# Designing an antibody against an archaeal OB domain-containing protein

The target is an OB domain-containing protein from Archaea: MRQSKSTHRAKKTQAYRQKVSELVADSPVHRIELVLLRVYPRRMVYSDQYVGPVAAACGRDETGIVGVVLWNEQIEKVKVGDVLRIESGWCRSRNGELVVSTGKNGTMQILHR

The starting antibody Fv, numbered sequentially along each chain, is: VH: QVQLQQPGTDLVKPGASVKLSCKASGYNLTYHTMHWVKQRPGQGLEWIGNILLKNGKVNQNEKFKNKATLTVDKSSSTAYMHLSSLTSEDSAVYYCAIAYDNNAYWGQGTTLTVSS VL: DIVMTQSQKFMSTSVGDRVSVTCKASQNVNDYLAWYQQKPGQSPKALIYSADDRSSGVPDRFTGSGSGTDFTLTISDVQSEDLTEYFCEQYSSYPHTFGGGTKLEIK

Structure prediction before any mutation:
Amino acid sequence: MRQSKSTHRAKKTQAYRQKVSELVADSPVHRIELVLLRVYPRRMVYSDQYVGPVAAACGRDETGIVGVVLWNEQIEKVKVGDVLRIESGWCRSRNGELVVSTGKNGTMQILHR
Amino acid sequence: QVQLQQPGTDLVKPGASVKLSCKASGYNLTYHTMHWVKQRPGQGLEWIGNILLKNGKVNQNEKFKNKATLTVDKSSSTAYMHLSSLTSEDSAVYYCAIAYDNNAYWGQGTTLTVSS
Amino acid sequence: DIVMTQSQKFMSTSVGDRVSVTCKASQNVNDYLAWYQQKPGQSPKALIYSADDRSSGVPDRFTGSGSGTDFTLTISDVQSEDLTEYFCEQYSSYPHTFGGGTKLEIK
């Protein structure tokens, strides 16, 4: 049982953009927009689902700060200060803190530099 | 592992109200939502709504907006569903459920019987 | 509301067979689809989430596939304990909605 976006009339605009304060762990992130605050050094991951470089990062919006996971070419596309949009992403809890990524099928776009 | 404890049965009279409980244990579920689902024979499964354990924010099926009220007691990790103005159509099994990690955990369900 | 349709209410199969249960959404749900198993008198058990990701502890013989509107749960090497009911759930948008269920029966 997972969190979904709102599709009703009164919530249409907010259903397209989630806030950090609204994130639910182990659930889809339909669309979120974050200012990238810091990117940590990359490391290699070797797992059943993914083999390649990963970097931790953190970003914020007007409601809070959240961890961000960057995969592969995403790491090199971003710079601190970028406004990122993640669509069809995933939210996960790591060590009691929330982390957002594009997940399996999500996309990342730089809106503003 | 996540465990969800629900009372097994409740028998109530038409017109009364009932407050069903779902106690979560096993992990920190602060950032997770508890869902409520109704199951009647012939009607299948119906999603009633969910509640974020962190702050009590509710998303609710419009069909149930005048029937069910979802609340949470964060200190005890217990979610509640208040059902009002009970009729025979409210007789069902009511489940709570929560997605955690790569699984979904369901309570055993409360069988509510509304009868005179 | 998004309508989830499982067109086959009953399906006959035999132990050892391969069977596919289908689920169709009335509009695009991306991969926000779960599959559940429910045995008589029991709560639902999670099998698949995100259309094709197996939940923890679910045997490899259960596989999910599809995206958008057409989804399939495939059970290979059917076991006697698999002869029960299966339903899908979309969680793309509120309200969440379930398929009507498909009961697998002995042939």

All structures here are predicted, and the binding outcomes are computed from their interfaces rather than measured.

## Heavy-chain L52Y, light-chain E89M and Y91G

Heavy-chain L52 grazes target V24, light-chain E89 rests against target M1, and light-chain Y91 contacts target R2 and P28. Predicted affinity is far lower with these replacements. The complex cannot be modelled reliably, so any explanation is tentative, though glycine removes an entire ring from the interface.

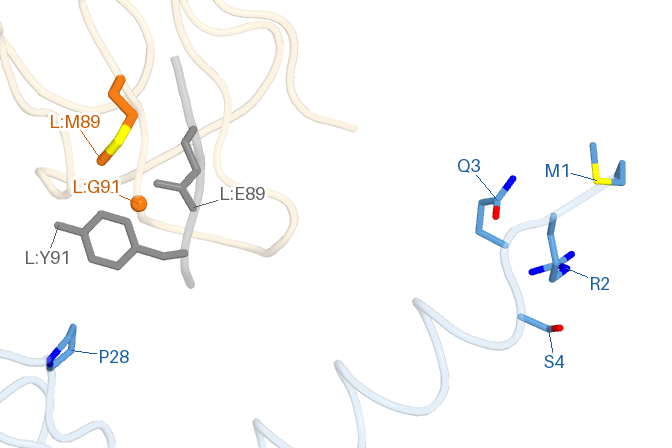
Light-chain Y91G and E89M near target M1, R2 and P28, with old side chains gray, new ones orange and target residues blue. Dashes in these pictures mark polar contacts in a single prediction; the text goes by what most predictions agree on, which may be fewer bonds.

## Heavy-chain V58T and A99S

Back in the starting design, heavy-chain V58 has no consistent target contact, while A99 touches target M1 and R2. The pair is predicted to be highly damaging. S99 keeps those contacts and reaches target D26, but heavy-chain H32 loses its hydrogen bond to D26, and heavy-chain D101 its bond to target R2. These indirect losses may explain the drop.

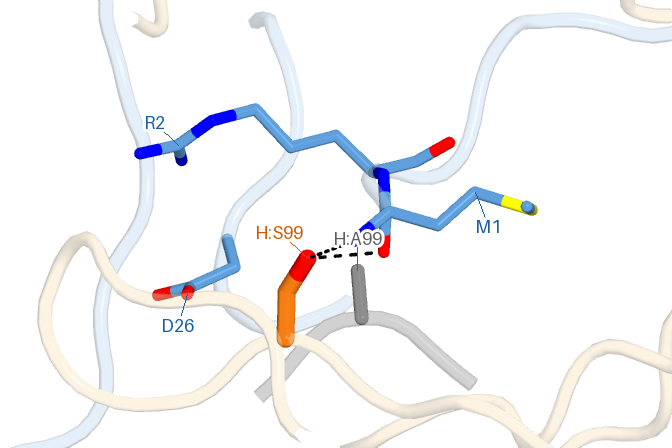
Heavy-chain A99S beside target M1, R2 and D26.

## Heavy-chain N103D, light-chain Y94N

Heavy-chain N103 only brushes target R2, whereas light-chain Y94 hydrogen-bonds along target Q3, S4 and K5. Predicted affinity falls. The smaller N94 retains only a bond to S4, probably loosening the hold on the target's N-terminus. The starting sequence remains the working design.

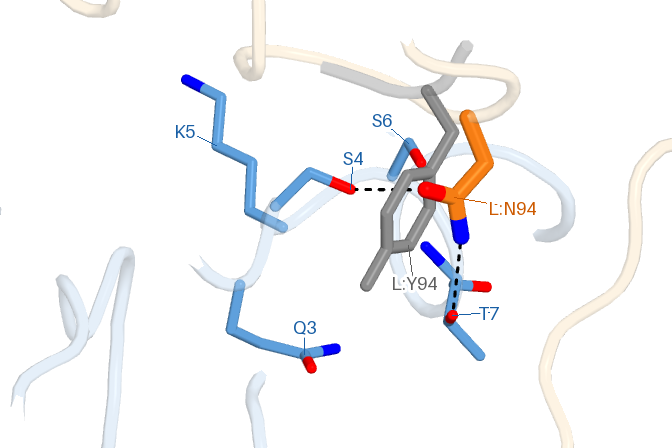
Light-chain Y94N with target Q3 through T7.

## Heavy-chain K54R, light-chain Y91F and S92W

Heavy-chain K54 skims target S21. Light-chain Y91 meets target R2 and P28, and S92 lies at the fringe of target S4, K5 and H30. This combination is predicted to be advantageous and becomes the working design.

The antibody repositions, giving up heavy-chain contacts with target M1. R54 bonds to the S21 backbone, F91 touches target P28 and W90, and W92 covers target P28, H30 and S88 while its backbone bonds to H30. Light-chain Y32 also gains contacts around target S88 to W90. Burying this patch under aromatic rings plausibly helps, though no replacement can be credited alone.

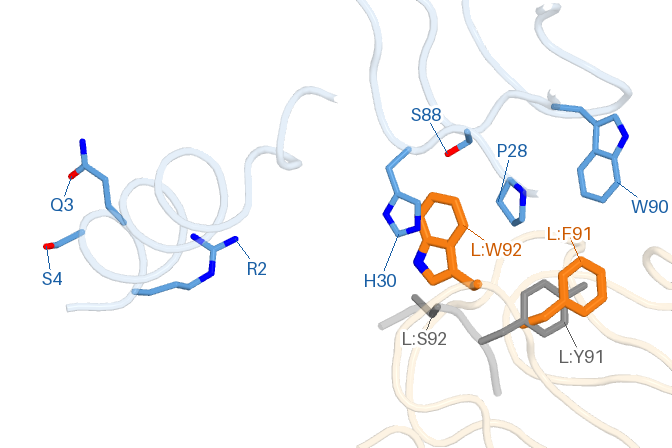
Light-chain S92W and Y91F around target P28, H30, S88 and W90.

## Heavy-chain Y100H, light-chain D52N

Heavy-chain Y100 has slight contact with target D26, and light-chain D52 forms a salt bridge with target K104. Both replacements together are predicted to be tolerated, and the working design stays. N52 still hydrogen-bonds to K104, suggesting that a neutral polar partner can suffice.

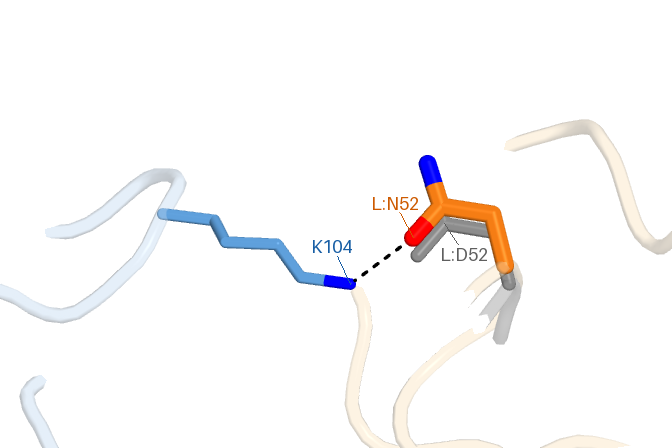
Light-chain D52N next to target K104.

## Heavy-chain Y31W, light-chain D31P and Y32L

Heavy-chain Y31 leans on target L98 and shares a backbone hydrogen bond with target A25. Light-chain D31 engages target K104 and N105, while Y32 spans target P28 and S88 to W90. The design has lower predicted affinity and is dropped.

W31 adds a bond to target G96, but P31 loses the polar contacts and L32 reaches only P28. Light-chain W92 also slips off target P28 and S88, so the weakened aromatic cluster is a likely cause.

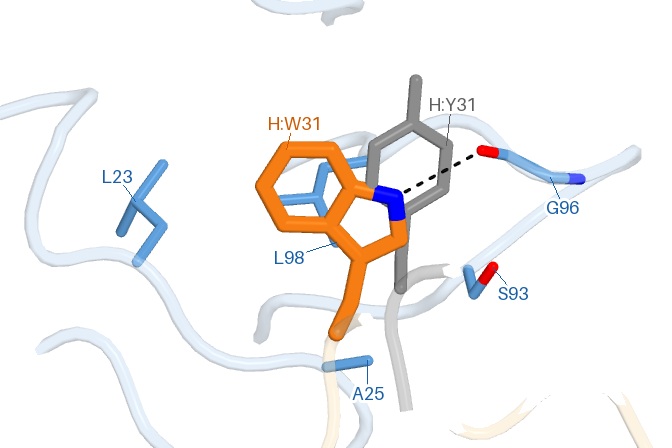
Heavy-chain Y31W among target A25, G96 and L98.

## Heavy-chain Y31H, Y100T and D101S

Heavy-chain Y31 contacts target A25 and L98, Y100 grazes target D26, and the D101 backbone bonds to D26. Predicted affinity is much lower, so none is kept. The binding orientation changes, yet the main contacts survive, with new bonds from H31 to target G96 and T100 to target R2. The contacts do not explain this loss.

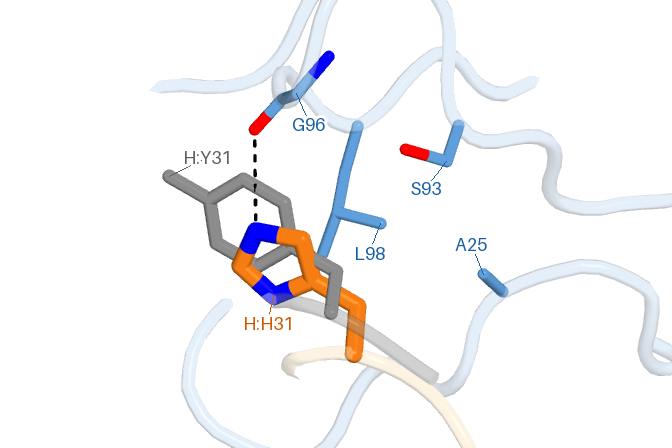
Heavy-chain Y31H near target A25, G96 and L98.

## Light-chain Y49G and D53E

Light-chain Y49, a framework residue, lightly touches target W90, and D53 pairs with target K104. These replacements are predicted to be damaging and are discarded. E53 preserves the salt bridge, but the antibody moves and light-chain W92 leaves target P28 and S88. The tyrosine may help position the interface.

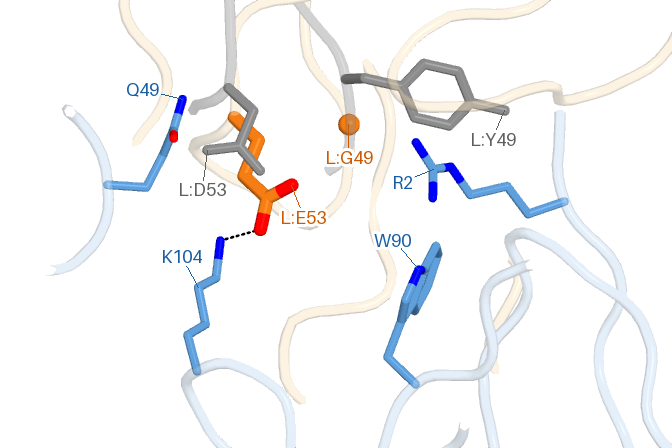
Light-chain D53E and Y49G with target R2, W90 and K104.

## Heavy-chain Y31L, light-chain Y32F

Heavy-chain Y31 sits by target A25 and L98. Light-chain Y32 lies against target P28, S88 and W90 and hydrogen-bonds to the S88 and G89 backbone. Predicted affinity is higher, making this the working design.

L31 keeps its contacts and adds target E97. F32 preserves the ring packing without the hydrogen bonds, which suggests that the ring matters more than the hydroxyl.

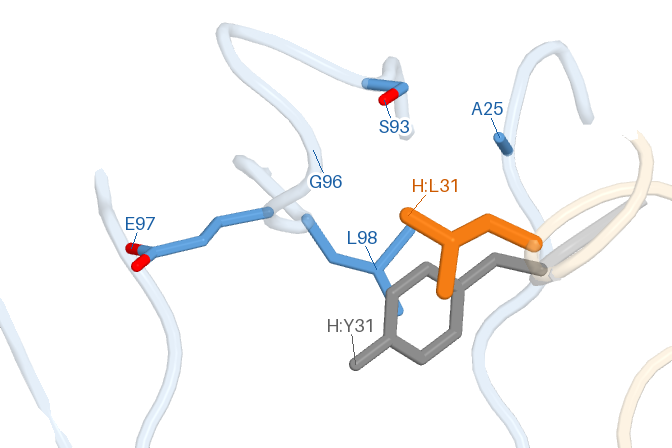
Heavy-chain Y31L beside target A25, E97 and L98.

## Heavy-chain A99H, light-chain N30I

Heavy-chain A99 now only skims target D26, while light-chain N30 hydrogen-bonds to target S88. The pair is predicted to be advantageous and is carried forward. H99 remains peripheral, I30 nestles against S88, and light-chain Y49 closes on target W90. Extra nonpolar burial beside the aromatic cluster could account for the gain.

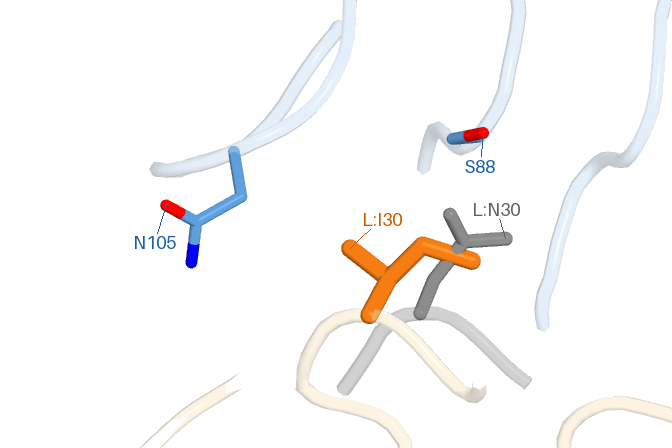
Light-chain N30I near target S88 and N105.

## Heavy-chain H99S, light-chain W92N

Heavy-chain H99 brushes target D26, and light-chain W92 covers target P28, H30 and S88. Predicted affinity drops, leaving the working design unchanged. N92 keeps the backbone bond to H30 but loses the packing, probably because asparagine cannot supply tryptophan's broad surface.

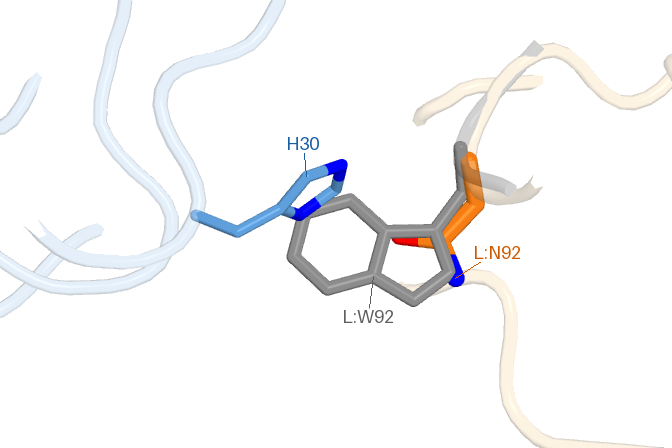
Light-chain W92N by target H30, with the old binder overlaid on the new pose.

## Heavy-chain H32S, light-chain F32Y and W92N

Heavy-chain H32 touches target A25 and hydrogen-bonds to D26. Light-chain F32 and W92 share target P28 and S88. This set is predicted to be severely damaging and is not kept.

Y32 recovers its bonds to the target backbone, but S32 loses D26 and N92 again lacks the tryptophan's packing. Weakening both chains' footholds at once may explain the size of the drop.

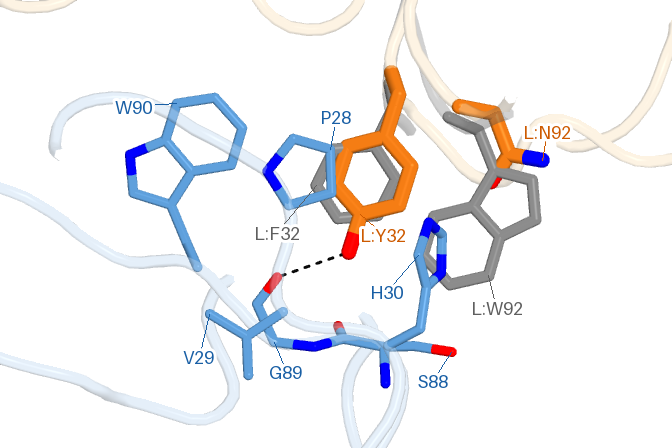
Light-chain F32Y and W92N around target P28, H30, S88 and W90.

## Light-chain F32E and D53G

In the working design, light-chain F32 contacts target P28, S88 and W90, while D53 now just grazes target Q49. Predicted affinity falls sharply. E32 loses S88, G53 has no lasting contact, and light-chain F91 comes away from P28. A carboxylate is probably costly to bury between proline and tryptophan.

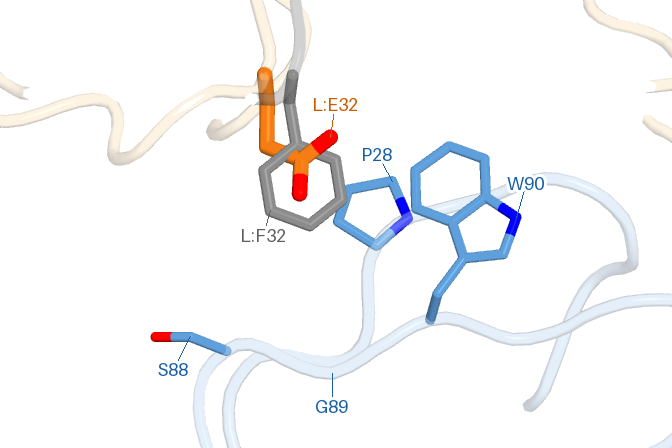
Light-chain F32E facing target P28, S88 and W90.

## Light-chain F32Y, Y49Q and D53P

Light-chain F32 and Y49 both rest on target W90, with D53 at the edge of target Q49. Together the replacements are predicted to be damaging and are set aside. Y32 keeps its packing and adds backbone bonds, but the new glutamine loses W90. That missing ring may be responsible, although proline could also strain its loop.

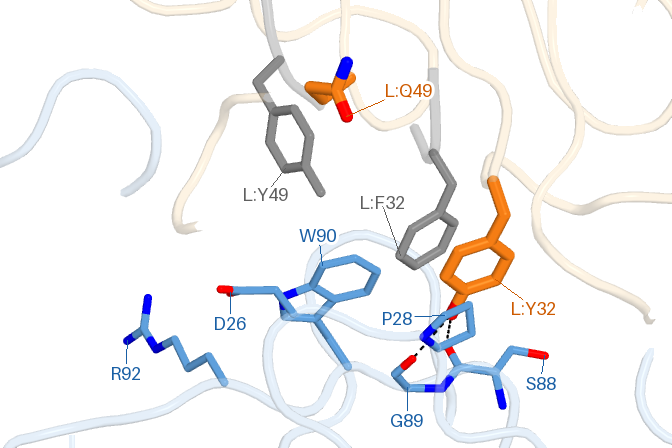
Light-chain F32Y and Y49Q near target P28, S88, G89 and W90.

## Light-chain F32W and F91Y

Light-chain F32 and F91 both meet target P28 and W90, and F32 also reaches S88. Predicted affinity is far lower, and the phenylalanines stay. The larger rings still touch P28 and W90, but W32 and light-chain I30 lose S88, and light-chain Y49 loses W90. The cluster may have little room for added bulk.

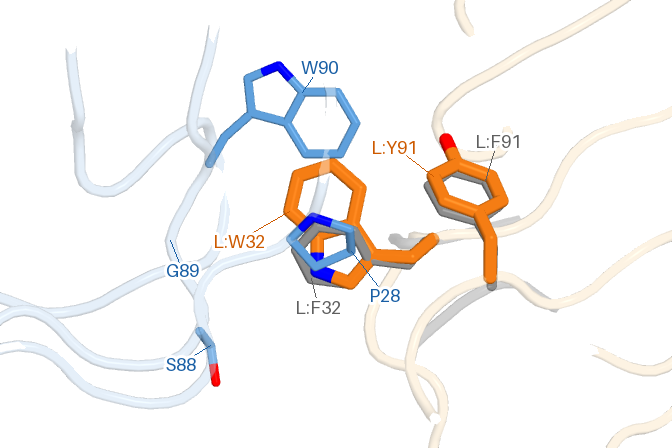
Light-chain F32W and F91Y against target P28, S88 and W90.

## Heavy-chain D101N, light-chain D31M

Heavy-chain D101 bonds through its backbone to target D26, and light-chain D31 hydrogen-bonds to target N105. Predicted affinity is essentially unchanged, so neither is adopted. N101 keeps the backbone bond, and M31 touches N105 without bonding to it. Neither charge appears essential.

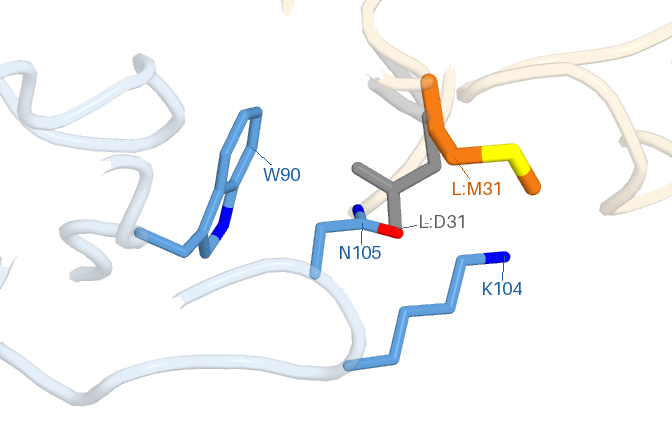
Light-chain D31M alongside target W90, K104 and N105.

## What this target wants

The best design carries heavy-chain Y31L, K54R and A99H with light-chain N30I, Y32F, Y91F and S92W. Its predicted affinity is far higher than the starting design's, and its interface is modelled with confidence.

Its sequence is: VH: QVQLQQPGTDLVKPGASVKLSCKASGYNLTLHTMHWVKQRPGQGLEWIGNILLRNGKVNQNEKFKNKATLTVDKSSSTAYMHLSSLTSEDSAVYYCAIHYDNNAYWGQGTTLTVSS VL: DIVMTQSQKFMSTSVGDRVSVTCKASQNVIDFLAWYQQKPGQSPKALIYSADDRSSGVPDRFTGSGSGTDFTLTISDVQSEDLTEYFCEQFWSYPHTFGGGTKLEIK

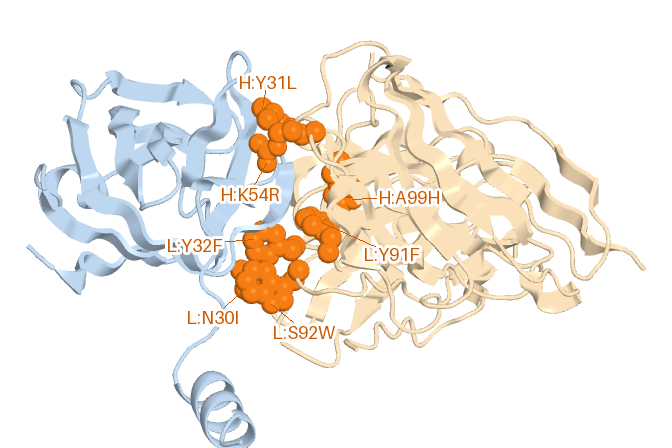
The final complex, with the target pale blue, the binder pale orange and side chains that differ from the start as orange spheres.

The predictions favor a fitted nonpolar cluster over target P28, H30, S88 and W90. On the light chain, that means phenylalanines at 32 and 91, tryptophan at 92, tyrosine at 49 and isoleucine at 30.

On the heavy chain, they favor H32 bonding to target D26, leucine at 31 beside target A25 and L98, and arginine at 54 reaching the target S21 backbone. There is more latitude at light-chain 31 and 52 and heavy-chain 101, where neutral replacements are predicted to be tolerated.

Although these effects come from combined replacements, the predictions argue against stripping rings from the cluster, putting a charge in it, enlarging both phenylalanines or shortening heavy-chain H32. An added hydrogen bond does not reliably make up for lost packing.